The surface we are looking at belongs to KaiB, a circadian clock protein, here from Betaproteobacteria. The binder covers parts of the target's helices and the loops beside them, where hydrophobic side chains lie between charged ones.

Here is the target: MGEHGKFKYRFLLYVTGRTPRSLRACANLRHICEQYLGGEGIAYELSLIDILEHPELAETAHILATPAMIRTAPPPVCRIIGDLSDAAKVLAALGILDSDLPSGPSHKENMP

And here is the starting minibinder, 74 residues long: SLSSIERILLYIINYDAFMDFIEENKELIDKYSYEELYELYKKLLKKRFPNYKLLTDETIKKFFKIFYKIFKAN

The two are predicted to dock like this:
């Protein structure tokens, strides 16, 4: 992880297999990131964690409900529970602003 | 006996499925008996997670009872 020219935003999305809520959350977060970060040239990384495959990661992160999004960068850490269907609410909670664009574009998606 | 990780996973699986179940079946909650709702919930959960061995009938019954009681109490 580098400081500049690396990912400005990092997201972990915890899901339970391929339930309707899990699929919705994944699609919604990808859409938000593409539209409000990628479209503005803001570098981000999105990692999907299926607790059926990685139950120990749910314990470590203190996840008690899925779907759950954790934004690990930038600080402070932000947690949102649910399917992320209200994009305006998610953007407001995340503090994403269009005017924060000095960084070059970069995109990475991780599927564990 | 179940490890702490296994207990957390079973809780999360049932919580997610229960919230889905209530939203999808709002019209039935006041029409069906507890036993009828439980059988529908179990069928949904087994269809959704057919190969998860720890999701036994006893475990499903336990979590449904807990979450249904909380749901009715608001």
């Amino acid at each position: 992880m580098g400081e500049h020219g690396k990912f400005k935003y990092r997201f972990l999305l915890y899901v339970t297999g391929r339930t309707p809520r899990s699929l919705r959350a994944c699609a919604n977060l990808r859409h938000i990131c593409e539209q409000y970060l990628g479209g503005e040239g803001i570098a981000y990384e999105l990692s999907l964690i299926d607790i059926l495959e990685h139950p120990e990661l749910a314990e470590t992160a203190h996840i008690l409900a899925t779907p759950a999004m954790i934004r690990t960068a930038p600080p402070p850490v932000c947690r949102i529970i649910g399917d992320l269907s209200d994009a305006a609410k998610v953007l407001a909670a995340l503090g994403i602003l269009d005017s924060d664009l000095p960084s070059g574009p970069s995109h990475k998606e991780n599927m564990p | 006996s179940l490890s702490s990780i296994e207990r957390i996973l079973l809780y999360i699986i049932n919580y997610d499925a229960f919230m889905d179940f209530i939203e999808e079946n709002k019209e039935l909650i006041d029409k069906y008996s507890y036993e009828e709702l439980y059988e529908l919930y179990k069928k949904l959960l087994k269809k959704r997670f057919p190969n998860y061995k720890l999701l036994t009938d006893e475990t499903i019954k336990k979590f449904f009872k807990i979450f249904y009681k909380i749901f009715k109490a608001n």

The structures and every change in binding come from computation, and no experiment has confirmed them.

The binder's first helix makes most of the contact. Its I5, I8, L9 and I12 cover a target patch that includes I51, L52, P55, E59 and L64, while its D16, M19 and D20 meet the target's R21. We compare each step with the parent sequence, the best design up to that point.

We begin with D16W+D20Q, and predicted affinity decreases sharply. In the parent, binder D16 hydrogen-bonds to target T19 and forms a salt bridge with target R21, which binder D20 also touches. The variant cannot be placed reliably, so its contacts are unknown. Lost charge or added bulk could be responsible, and we cannot separate the substitutions.

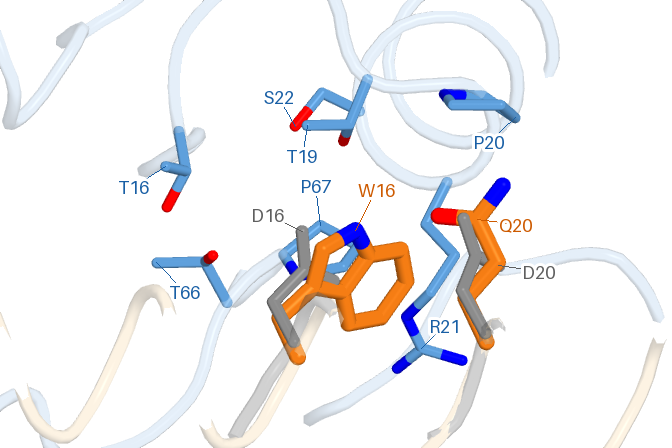
D16W+D20Q laid onto the parent's pose near target T19, P20 and R21, with old side chains gray, new ones orange and target residues blue. Here and below, any dashes link polar atoms that lie close in one sampled model; a bond that most other predictions lack is treated as absent in the text.

With E24D, predicted affinity is essentially unchanged. The binder's glutamate only grazes target P20, and the shorter aspartate makes no lasting contact, so there seems little to lose here.

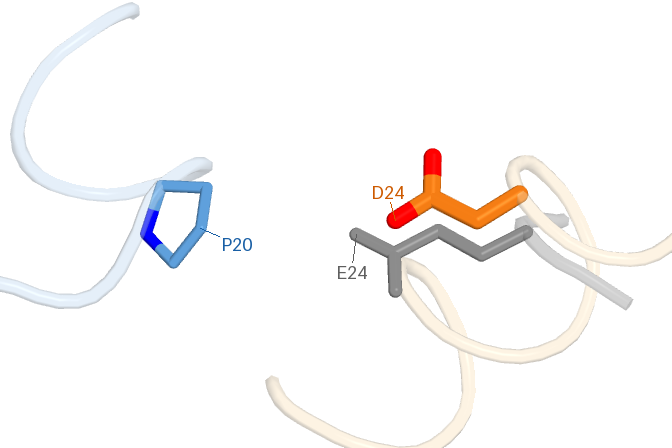
E24D beside target P20.

I5L, near the start of the first helix, also leaves predicted affinity about level. Leucine rests against target P55, E56 and E59 just as isoleucine does, which suggests that either shape serves.

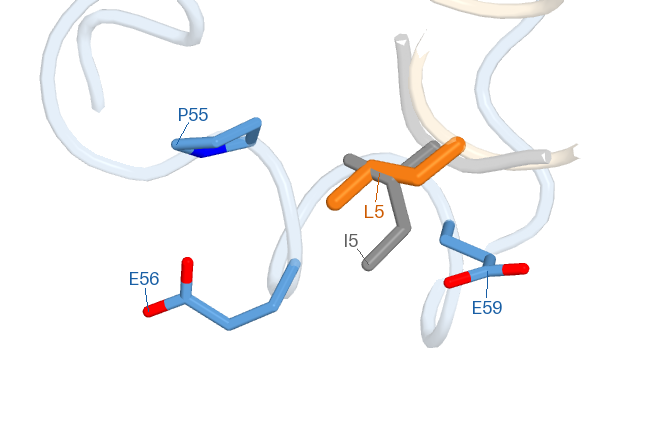
I5L with target P55, E56 and E59.

One turn along, I8L brings a large increase in predicted affinity. Isoleucine touches only target E59, whereas leucine also reaches A58 and L64. Leucine branches farther from the backbone, which probably lets it fill this hydrophobic spot better. Binder D16 also gains packing against target T19. We carry I8L forward in the parent sequence.

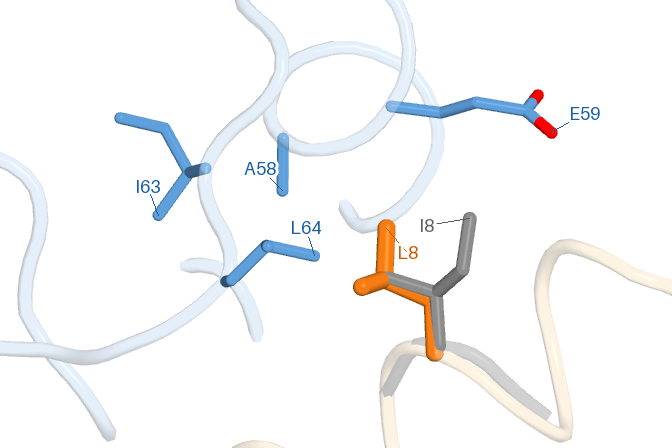
I8L among target A58, E59, I63 and L64.

On the second helix we try R48Y, and predicted affinity falls steeply. Arginine lies against target P20, and tyrosine touches both P20 and T19. But binder D16 loses its hydrogen bond and packing with T19, turning to target T66, and binder L8 loses target L64. The rigid ring may displace its neighbors.

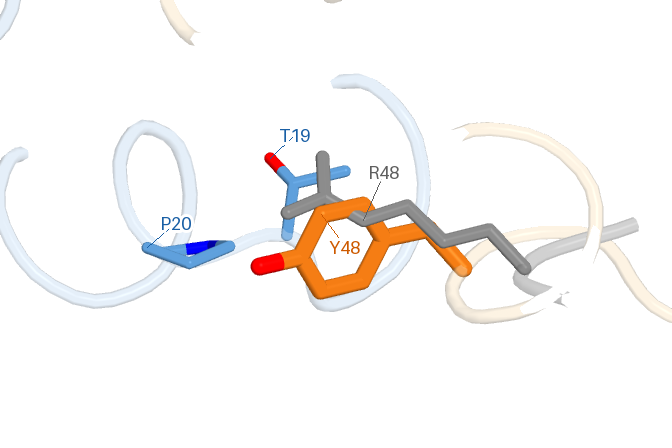
R48Y beside target T19 and P20.

Predicted affinity increases with Y52I, in a binder loop. The tyrosine has no persistent contact, and isoleucine merely brushes target L52. Elsewhere, binder L9 gains target P55, and binder R48 and F49 pick up target T19, so the smaller side chain may help the binder settle. Y52I joins the parent sequence.

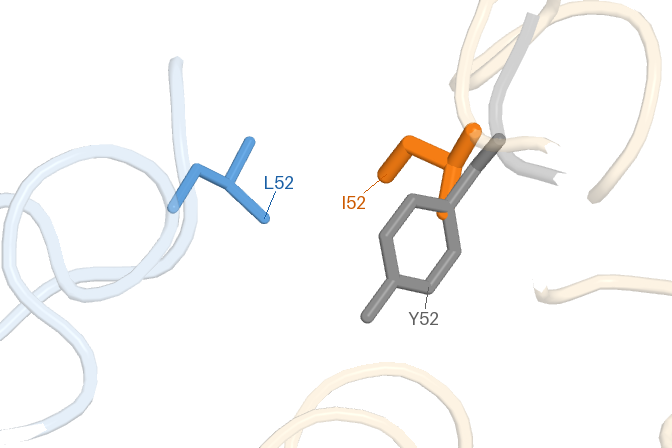
Binder substitution Y52I near target L52.

Back on the first helix, Y15K decreases predicted affinity. Both side chains touch target A65, but with lysine, binder L8 loses target L64 and binder D16 stops packing on target T19, although it gains a hydrogen bond to T66. A broad ring plausibly supports this region better than a flexible, charged chain.

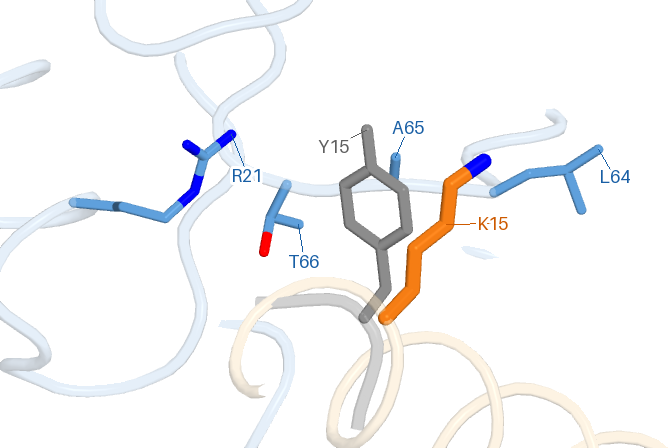
Y15K with target R21, L64, A65 and T66.

The next step is M19A, and the decrease in predicted affinity is large. Alanine still touches target R21, but the salt bridge from binder D16 to that arginine disappears, and a new one between binder D20 and target R24 does not make up for it. Methionine's long side chain may help hold R21 in place.

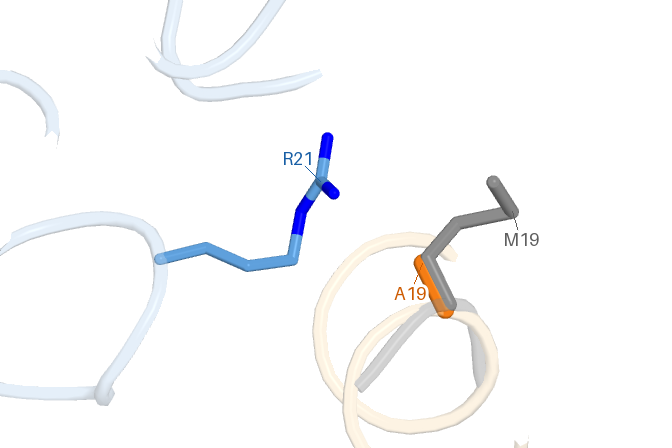
M19A against target R21.

M19A+L44Y likewise lowers predicted affinity greatly. Binder position 44, on the second helix, stays clear of the target as either residue. Alanine again touches target R21, and binder D20 gains a salt bridge to it, but binder L8 loses target L64 and binder L9 loses target L52 and P55. Since M19A is costly alone, we can say only that tyrosine fails to rescue it.

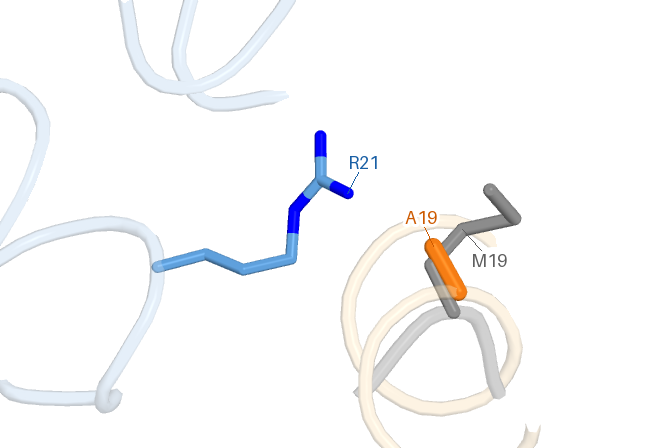
M19A, from the M19A+L44Y variant, beside target R21.

For D20G+E23D, predicted affinity increases. Binder D20 lies against target P20 and R21, while glycine hardly reaches R21. Binder E23 forms salt bridges with target R21 and R24, and the shorter aspartate keeps only the one to R24. Lost contacts do not readily explain a gain, though crowding around R21 may be eased. We keep both substitutions without crediting either alone.

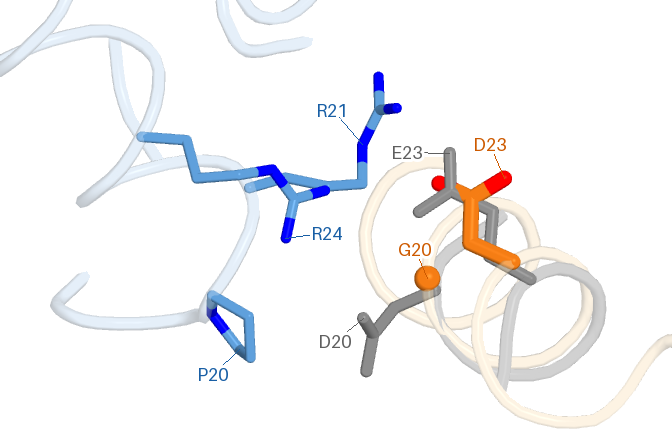
D20G+E23D with target P20, R21 and R24.

Now take D16H, where predicted affinity decreases. The binder's aspartate packs against target T16, T19 and R21, hydrogen-bonding to T19 and pairing with the charge of R21. Histidine keeps the threonine contacts, touches target P67 and adds hydrogen bonds to target T66, but lets go of R21. The new bonds appear to be worth less than the salt bridge.

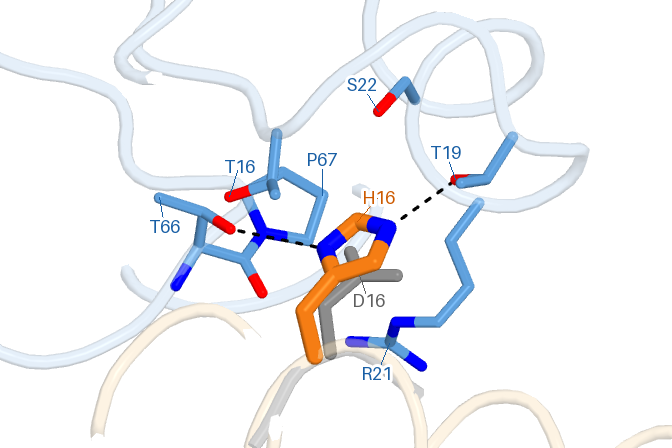
D16H among target T16, T19, R21, T66 and P67.

Trying R48Y on the present parent gives a decrease in predicted affinity. This time arginine and tyrosine both touch target T19 and P20, yet binder D16 loses its packing on target T16 and T19. In both backgrounds, then, the ring seems to disturb the aspartate.

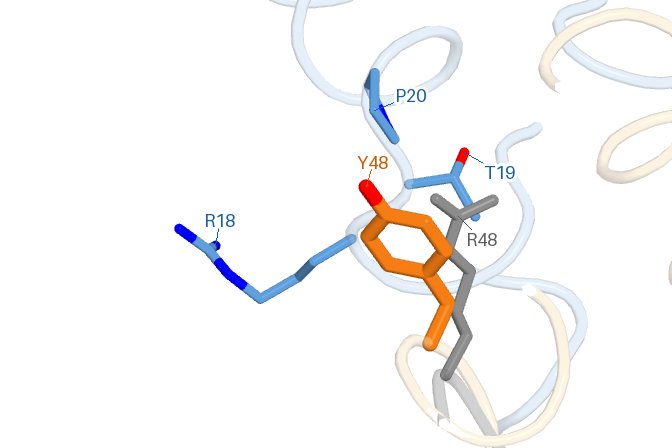
R48Y with target R18, T19 and P20.

L9Y makes no clear difference to predicted affinity. Leucine covers target I51 and L52, tyrosine covers L52 and P55, and binder F49 loses its contact with target L52. It looks like an even exchange of hydrophobic surface.

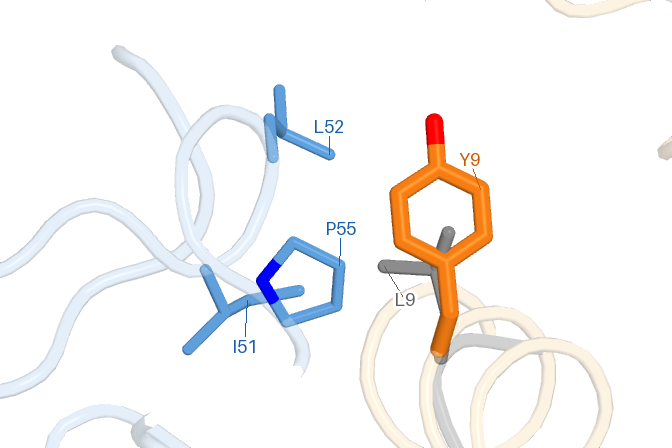
L9Y with target I51, L52 and P55.

Predicted affinity goes down with M19L. Leucine touches target R21 as methionine does, but binder D16 loses target T16, and the salt bridge from binder D23 to target R24 breaks. Taken with alanine, this suggests that the position needs methionine's reach and flexibility, beyond simple hydrophobicity.

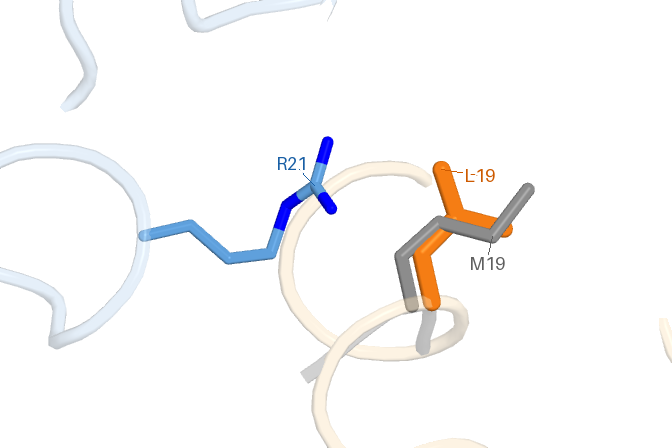
M19L against target R21.

With D16N, predicted affinity drops a long way. Asparagine is nearly the same size as aspartate, keeps the contacts with target T16 and T19, and adds a hydrogen bond to target T66. But it is neutral, and like histidine it loses target R21. That points strongly to the negative charge, though the contacts do not explain why asparagine fares worse than histidine.

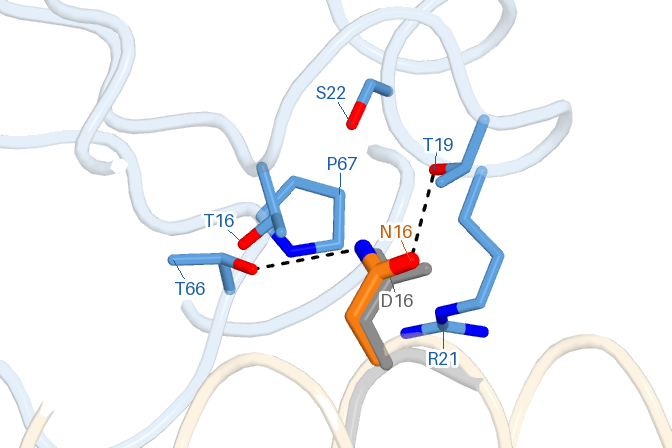
D16N among target T16, T19, R21 and T66.

E27D leaves predicted affinity much as it is. Neither side chain at this first-helix position stays in touch with the target, and the charge is conserved.

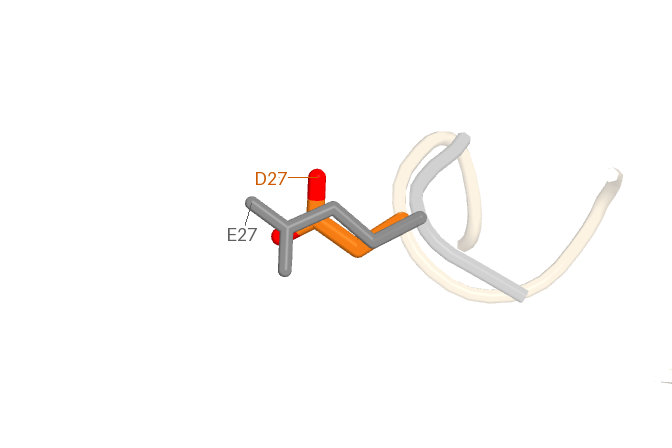
E27D, with no target residue close enough to draw.

The best design overall is therefore I8L+Y52I+D20G+E23D, with a confidently modelled interface and a predicted affinity far above that of the starting binder.

Its sequence is: SLSSIERLLLYIINYDAFMGFIDENKELIDKYSYEELYELYKKLLKKRFPNIKLLTDETIKKFFKIFYKIFKAN

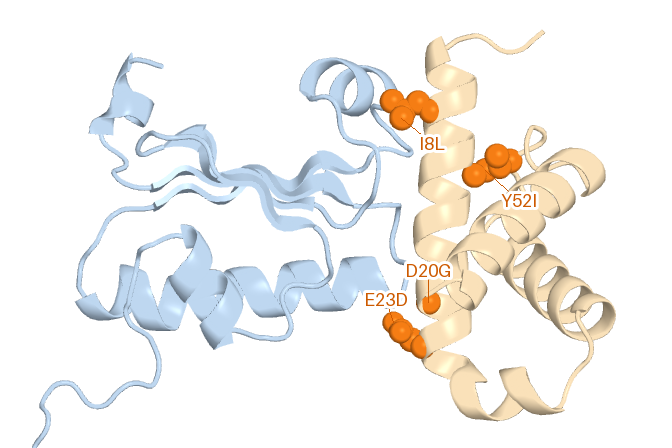
The final complex, with the target pale blue, the binder pale orange and the side chains that differ from the start as orange spheres.

So what does this target want? Over its patch from I51 to T66, the predictions favor hydrophobic side chains on one face of a helix, particularly leucine at binder position 8, reaching target A58 and L64. Binder position 5 accepts isoleucine or leucine, position 9 leucine or tyrosine, and position 15 prefers tyrosine to lysine. Binder S4, Y11, I12, I13 and F49 also contribute contacts, but remain untested.

Around target T19 and R21, the predictions favor aspartate at binder position 16, methionine at 19 and arginine at 48. They also favor glycine at 20 together with aspartate at 23, which pairs with target R24, and isoleucine over tyrosine at binder position 52. They argue against removing the charge at binder position 16, shortening the side chain at 19 or placing tyrosine at 48, even when the substitution brings new contacts of its own.